Designing a minibinder against a TfoX/Sxy family protein from Betaproteobacteria

Target sequence: MAANRDFADYCCELLSSVGPCLAKRMFGGWGLSLDGLTFAIIADLGDGDKLWLKADAYSRAQFEALQCQRFTYSGQKNGKPVNMSMGYYSAPVDAMESSLAMAPWARLALGSALAAQRLKVARKPAPKRRRSAGKPPGG

Starting binder sequence: PPPESDEEIARELVEINLEILVEFMRKLRARSGAEGEETGDEEKFLEEIREENREAAEEALEAAENQ

Co-folded model of the target and the binder:
């Protein structure tokens, strides 16, 4: 069964400590975002709908210490099965009980999304001030 | 011909990973009965994953080279 609006609304409420979250349909589930920045998703990978939180190299170990499931998927390359993953983890079971319990995990997930966004911004050159052409002559 | 450098291998794996993710997400959408949903947000999400995978691969290669 596809994820429904009620579960998406509940997940947004659980994540609300970081601000007003928006849920949009994506891939038969939901993308959850703050100010257009996706930091969580809802998807059923075969064991029911779950909330998946964005992670990175700095937060990954915390999810793994609680045995959270990494978002994995399989496909084929040259007719052979391959397994892949992306940087999302299932929310800890206790975090699903309340927004208070979710708050530290929501901050980690948003932090991972912000770090990725900051890397994109840092790769764009900032407009440079003109140097010599704008300097008035010093008498 | 097979990739000849660690950089080419890493780039190829990024593209293969994305191709497999795209197909998996299409199957997930079809299984859920959500065919015909908005595609703009989906395309944006996939592009973000592609860029993040590319950046991670480049940083890992640069770290290995700089010792």
């Amino acid at each position: 069964m596809a994820a429904n609006r009620d579960f998406a609304d509940y997940c947004c409420e659980l994540l609300s400590s970081v601000g007003p979250c928006l849920a949009k349909r994506m891939f038969g589930g939901w993308g959850l975002s703050l100010d257009g920045l996706t930091f969580a998703i809802i998807a059923d990978l075969g064991d029911g709908d779950k909330l998946w939180l964005k992670a990175d190299a700095y937060s990954r170990a915390q999810f793994e210490a609680l045995q959270c499931q990494r978002f994995t998927y399989s496909g084929q390359k040259n007719g052979k099965p391959v397994n892949m993953s992306m940087g999302y983890y299932s929310a800890p079971v206790d975090a699903m009980e309340s927004s208070l319990a979710m708050a530290p995990w929501a901050r980690l997930a948003l932090g991972s999304a912000l770090a990725a966004q900051r890397l994109k911004v840092a790769r764009k050159p900032a407009p440079k001030r003109r140097r010599s052409a704008g300097k008035p002559p010093g008498g | 011909p097979p990739p000849e450098s660690d950089e080419e291998i890493a780039r190829e794996l990024v593209e293969i990973n994305l191709e497999i993710l795209v197909e998996f997400m299409r199957k997930l959408r079809a299984r859920s009965g959500a065919e015909g949903e908005e595609t703009g947000d989906e395309e944006k999400f996939l592009e973000e994953i592609r860029e993040e995978n590319r950046e991670a691969a480049e940083e890992a290669l640069e770290a290995a080279e700089n010792q």

Nothing was measured in a lab: structures and outcomes alike were computed predictions.

The first variant changed the binder's serine 32 to isoleucine in helix 1 and alanine 34 to histidine in the following loop, and it ranked worse than the start. His34 gained a hydrogen bond to the target's Arg25, but Ile32 only grazed the target where serine had rested against its Ala2 and Gly28. The binder's Asn17 and Leu21 also lost contacts.

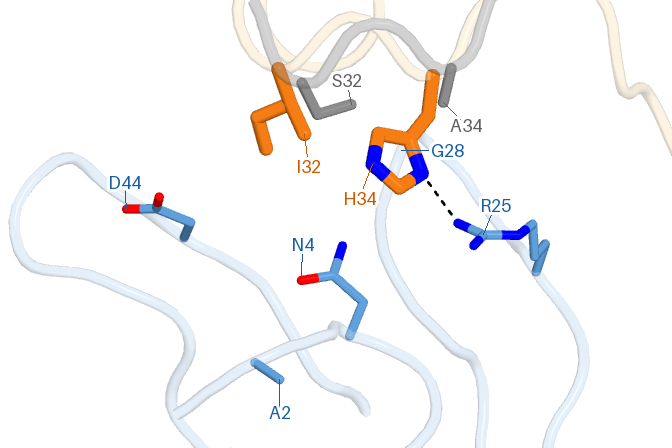
Serine 32 to isoleucine and alanine 34 to histidine near the target's Ala2, Arg25 and Gly28, with old side chains gray, new ones orange and target residues blue. In every panel, a dashed line is a polar contact in that particular model; the text follows the consensus of the predictions, so the two can differ.

Leucine 21 to glutamine and serine 32 to alanine in helix 1, with glutamate 42 to lysine in helix 2, scored far below the start. No reliable pose emerged. Leu21 had packed against the target's Tyr73 and Met86, and Glu42 had hydrogen-bonded to the backbone of its Phe27, so added polarity or reversed charge could have been responsible.

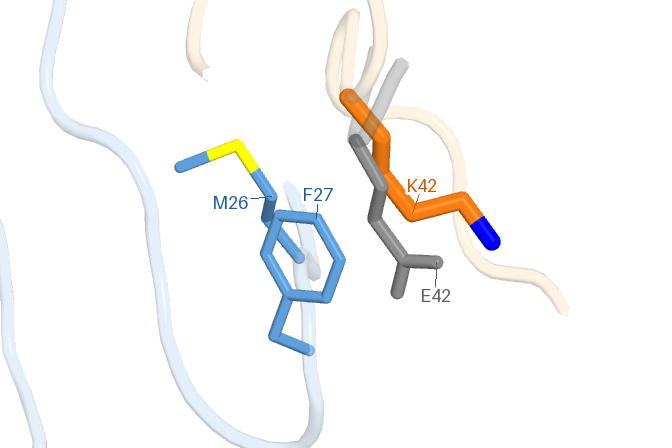
Glutamate 42 to lysine beside the target's Met26 and Phe27.

Asparagine 17 to methionine and methionine 25 to glutamine, both in helix 1, were predicted to destabilize the complex greatly. The binder could not be placed with confidence. Asn17 had hydrogen-bonded to the target's Tyr73, while Met25 had lain against its Phe27, a nonpolar neighbor that an amide might suit poorly.

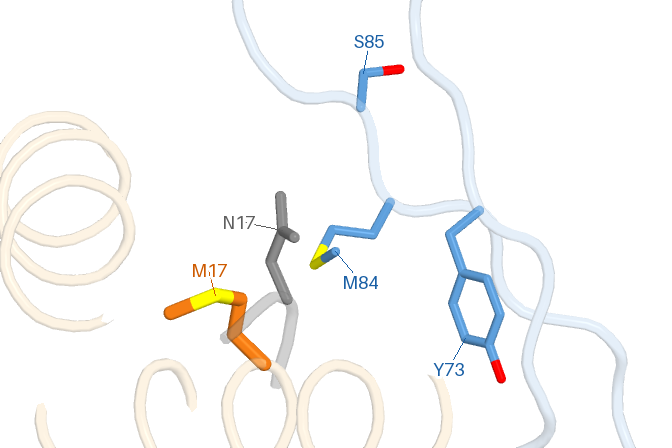
Asparagine 17 to methionine near the target's Tyr73 and Met84.

With isoleucine 16 to asparagine and leucine 21 to tryptophan in helix 1, the design ranked far worse and its pose was uncertain. Ile16 had leaned on the target's Lys77. Tryptophan may have been too bulky for leucine's place against the target's Tyr73 and Met86, though neither mutation was tested alone.

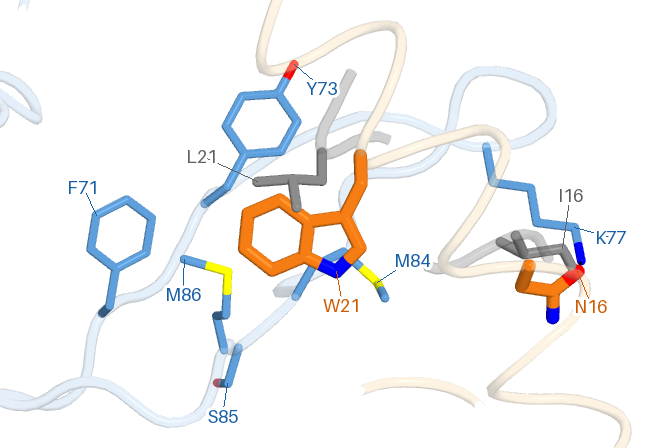
Isoleucine 16 to asparagine and leucine 21 to tryptophan near the target's Tyr73, Lys77 and Met86.

Arginine 29 to glutamate in helix 1, with lysine 44 to alanine and glutamate 58 to aspartate in helix 2, scored about level with the start and was not kept. Glu29 still touched the target's Phe27, and Asp58 preserved the salt bridge to its Arg123. Ala44 gave up a hydrogen bond to the backbone of the target's Gly36, apparently at little cost.

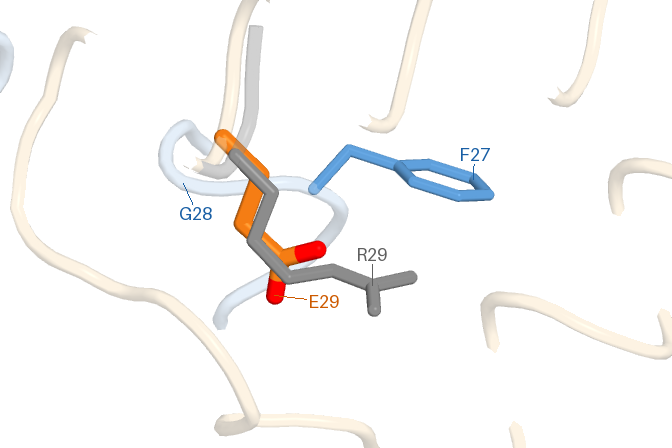
Arginine 29 to glutamate beside the target's Phe27 and Gly28.

Pairing asparagine 17 to methionine with glutamate 48 to glutamine in helix 2 left the ranking essentially unchanged, so the start remained the best design so far. Met17 still packed on the target's Met84 and bonded to its Tyr73 through backbone, while position 48 stayed marginal. This tolerance pointed to Gln25 as the likelier problem in the earlier Met17 variant.

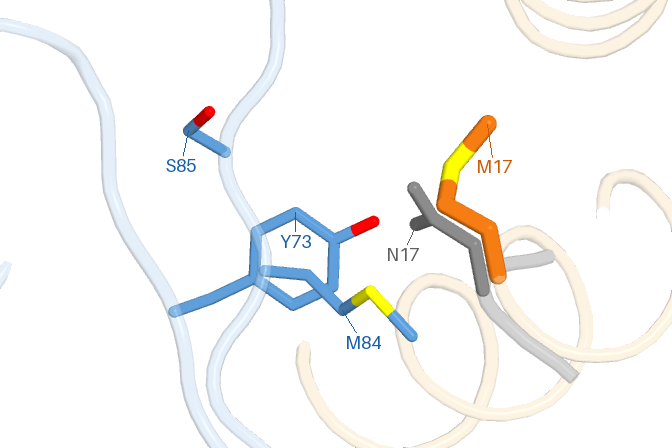
Asparagine 17 to methionine near the target's Tyr73, Met84 and Ser85.

Methionine 25 to phenylalanine, serine 32 to alanine and alanine 34 to glutamate, spanning helix 1 and the loop, were predicted to stabilize the complex and gave the best design so far. Phe25 reached the target's Phe71 as well as Phe27, Ala32 stayed against its Gly28, and Glu34 turned a glancing contact with its Arg25 into a salt bridge. Aromatic packing and charge pairing could both have helped, although the binder's Arg54 now lay near the target's like-charged Arg123.

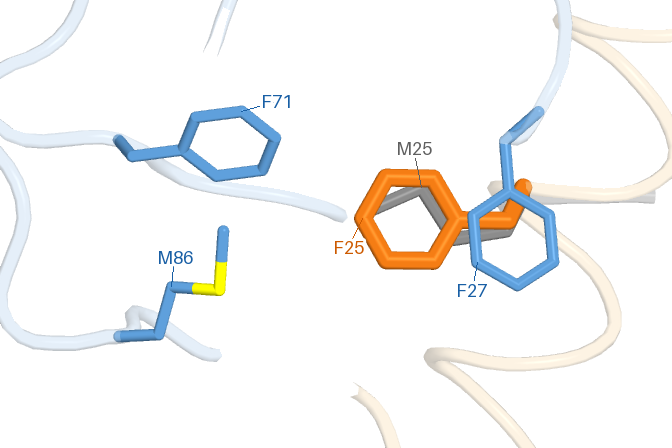
Methionine 25 to phenylalanine among the target's Phe27, Phe71 and Met86.

On that new background, leucine 28 to tyrosine in helix 1 and glutamate 42 to leucine in helix 2 ranked worse. Tyrosine made fuller contact than leucine, packing on the target's Phe27, Gly28 and Ala43 and bonding to its Asp44 backbone. Leu42, however, lost the hydrogen bond to the target's Phe27 backbone, which may have outweighed those gains.

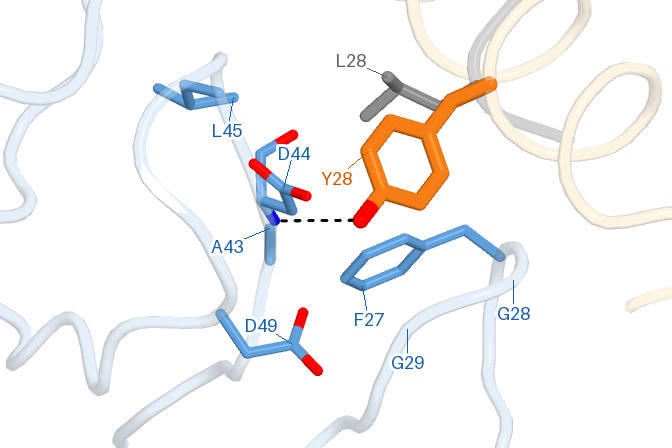
Leucine 28 to tyrosine near the target's Phe27, Gly28, Ala43 and Asp44.

Leucine 28 to valine with alanine 32 to tryptophan, both in helix 1, scored below the best design so far. Val28 remained peripheral, while Trp32 spread beyond the target's Gly28 to its Met1, Ala2 and Asp44. The contacts did not explain the decline.

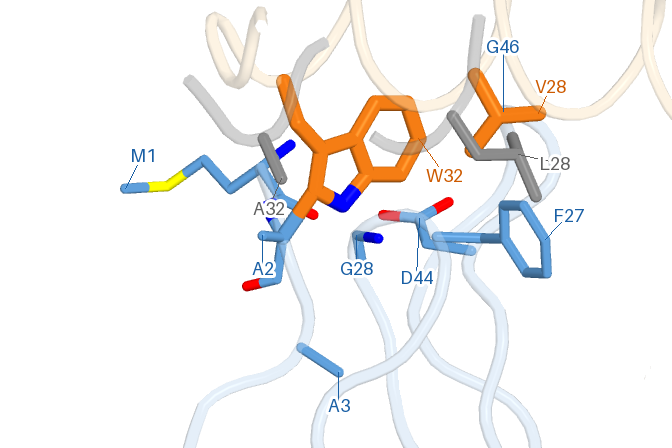
Leucine 28 to valine and alanine 32 to tryptophan near the target's Met1, Ala2, Gly28 and Asp44.

Glutamate 4 to methionine in the N-terminal loop and glutamate 42 to aspartate in helix 2 were predicted to destabilize the complex sharply. Position 4 had no steady target contact either way. Asp42 kept the bond to the target's Phe27 backbone but no longer packed on its Met26, and the binder's Phe45 lost the target's Tyr88. Glutamate's length therefore seemed to matter alongside its charge.

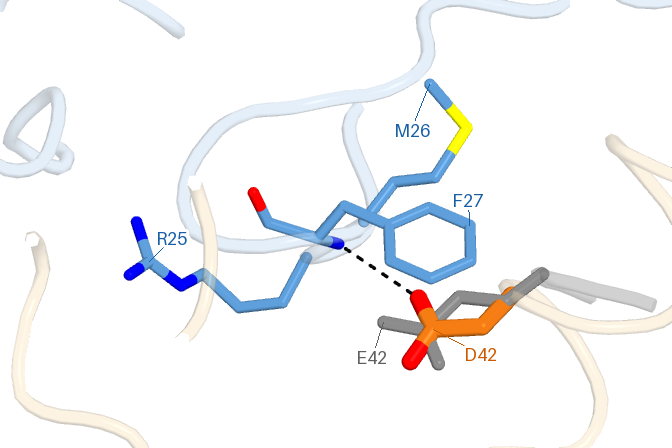
Glutamate 42 to aspartate beside the target's Met26 and Phe27.

Arginine 29 to leucine in helix 1 and arginine 54 to aspartate in helix 2 ranked far worse. Leu29 kept contact with the target's Phe27, and Asp54 removed the like-charge pairing with its Arg123. Yet the salt bridges from the binder's Glu34 to the target's Arg25 and from Glu58 to the target's Arg123 disappeared. Aspartate, a poor helix former, may have disturbed helix 2.

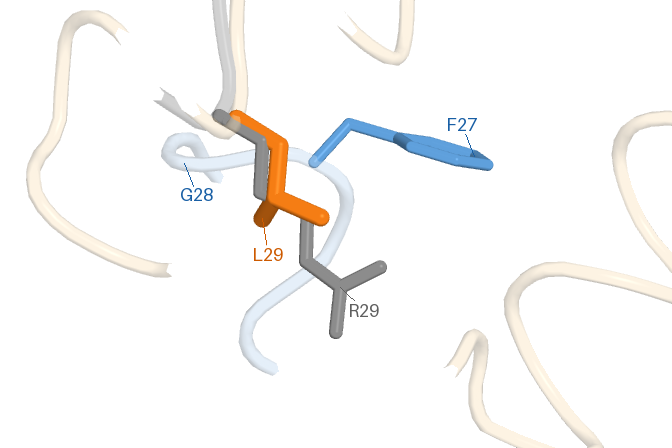
Arginine 29 to leucine beside the target's Phe27 and Gly28.

Isoleucine 16 to glutamate in helix 1 and arginine 54 to methionine in helix 2 scored above the best design so far, and both were carried forward. Glu16 retained the packing on the target's Lys77 and added a salt bridge. Met54 made no steady contact but ended the like-charge pairing with the target's Arg123, perhaps while supporting the helix better than aspartate had.

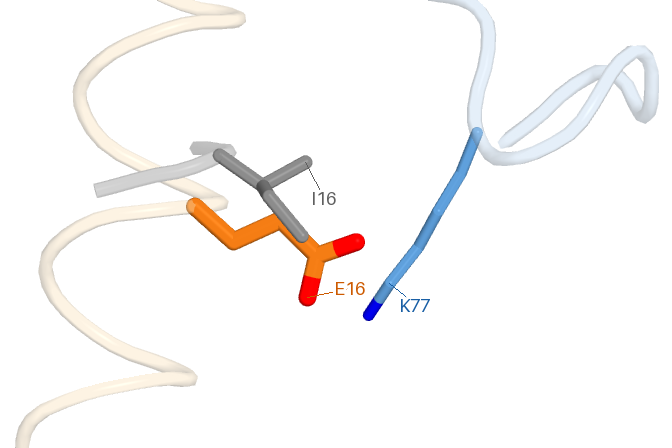
Isoleucine 16 to glutamate beside the target's Lys77.

Glutamate 38 to phenylalanine in the connecting loop and glutamate 48 to aspartate in helix 2 ranked better and were adopted. Position 38 still lay against the target's Phe27, now with a ring that plausibly suited it better than a charge. Asp48 formed a salt bridge with the target's Lys120, which glutamate had only brushed. The mutations' separate shares were unresolved.

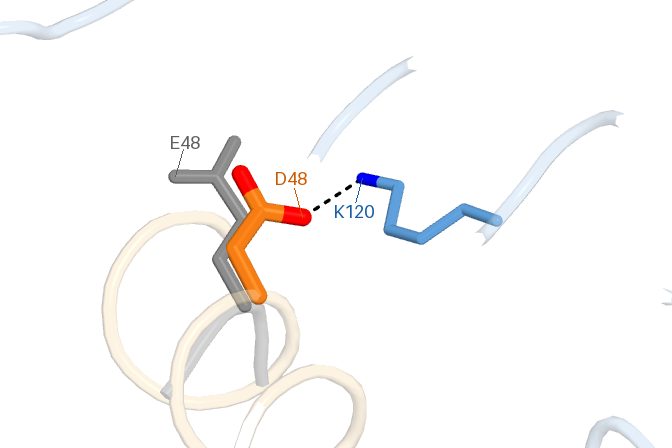
Glutamate 48 to aspartate beside the target's Lys120.

Asparagine 17 to aspartate and isoleucine 20 to valine in helix 1 made no clear difference to the ranking and were set aside. Asp17 gained a salt bridge to the target's Lys77 as the binder's Glu16 lost its own, which looked like an even exchange. Val20 extended its contacts from the target's Met84 to Tyr73, Gly75, Lys77 and Val82 without evident benefit.

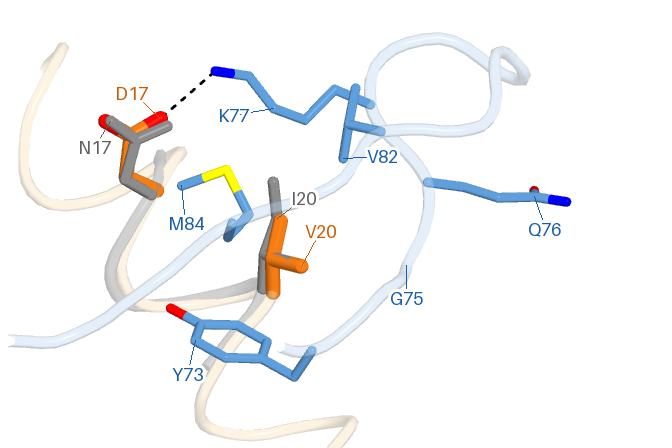
Asparagine 17 to aspartate and isoleucine 20 to valine near the target's Tyr73, Lys77, Val82 and Met84.

Leucine 21 to asparagine and alanine 32 to serine in helix 1, with phenylalanine 45 to tyrosine in helix 2, scored below the best design so far. Asn21 traded packing on the target's Tyr73 and Met86 for a hydrogen bond to Tyr73. Tyr45 bonded to the target's Tyr88 but lost its Ile41, while Ser32 stayed on its Gly28. Polar bonds seemed a poor substitute for nonpolar packing here.

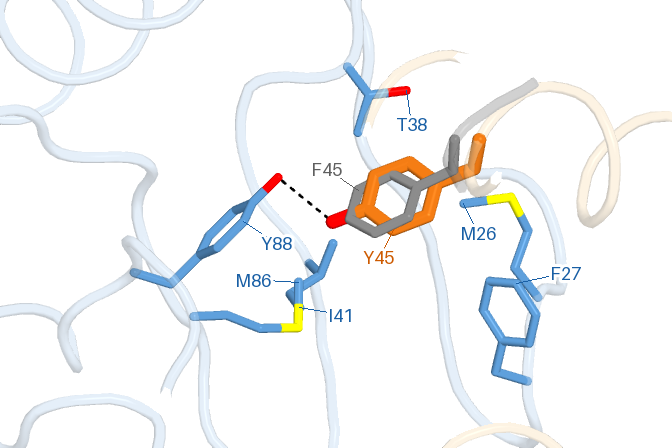
Phenylalanine 45 to tyrosine among the target's Met26, Phe27, Ile41, Met86 and Tyr88.

Aspartate 41 to asparagine and isoleucine 49 to glutamine in helix 2 ranked about the same and were not retained. Asn41 exchanged a salt bridge with the target's Lys24 and packing on its Met26 for a hydrogen bond to its Arg25 backbone. Gln49 touched the target's Met86 as isoleucine had. Both sites appeared tolerant.

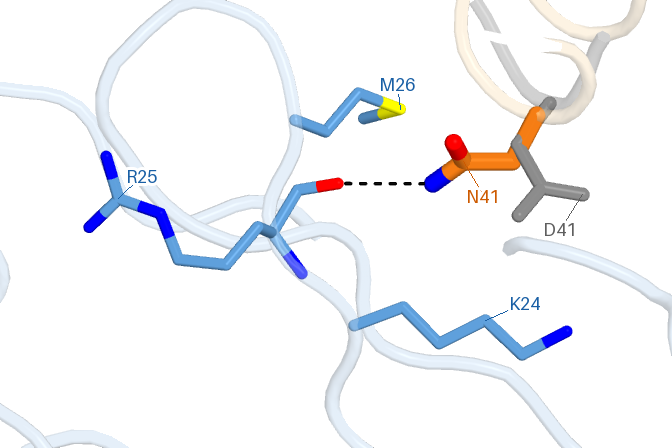
Aspartate 41 to asparagine near the target's Lys24, Arg25 and Met26.

Asparagine 17 to aspartate with arginine 29 to valine, in helix 1, scored level with the best design so far and did not replace it. Asp17 again took over Glu16's salt bridge to the target's Lys77, and Val29 kept touching the target's Phe27. This tolerance suggested that Asp54 had been the larger problem in the Leu29 variant.

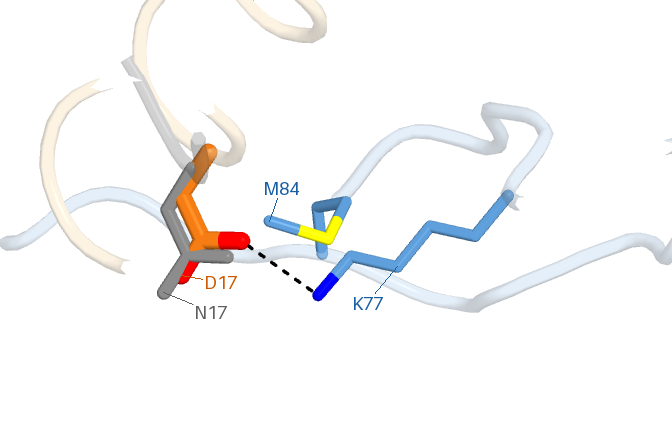
Asparagine 17 to aspartate near the target's Lys77 and Met84.

The best design overall carried Glu16, Phe25, Ala32, Glu34, Phe38, Asp48 and Met54. It ranked far better than the start, and its interface was predicted with confidence.

Final binder sequence: PPPESDEEIARELVEENLEILVEFFRKLRARAGEEGEFTGDEEKFLEDIREENMEAAEEALEAAENQ

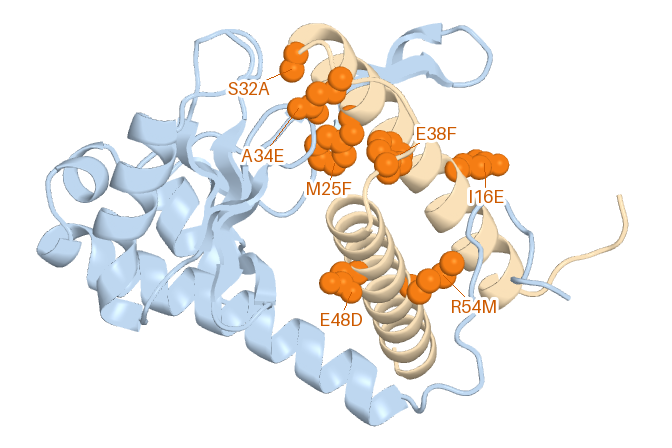
The final complex, with the target pale blue, the binder pale orange and side chains that differ from the start as orange spheres.

The predictions favored nonpolar cover for the target's Met26, Phe27, Phe71, Tyr73 and Met86, supplied by the binder's Leu21, Phe24, Phe25, Phe38 and Phe45. They also favored glutamate at binder position 42, which combined packing with a hydrogen bond to the target's Phe27 backbone, and a small residue at 32 against the target's Gly28. Around this core, acidic binder residues met basic target residues: Glu16 with Lys77, Glu34 with Arg25, Asp48 and Glu51 with Lys120, Glu52 with Lys54, and Glu55 and Glu58 with Arg123. Binder positions 17, 29, 41 and 49 allowed some variety.

Although no mutation was tested alone, the predictions argued against polar residues at binder positions 21, 25 and 45, bulk at 21 or 32, and replacing Glu42. At position 54 they favored a neutral, helix-friendly side chain over arginine or aspartate.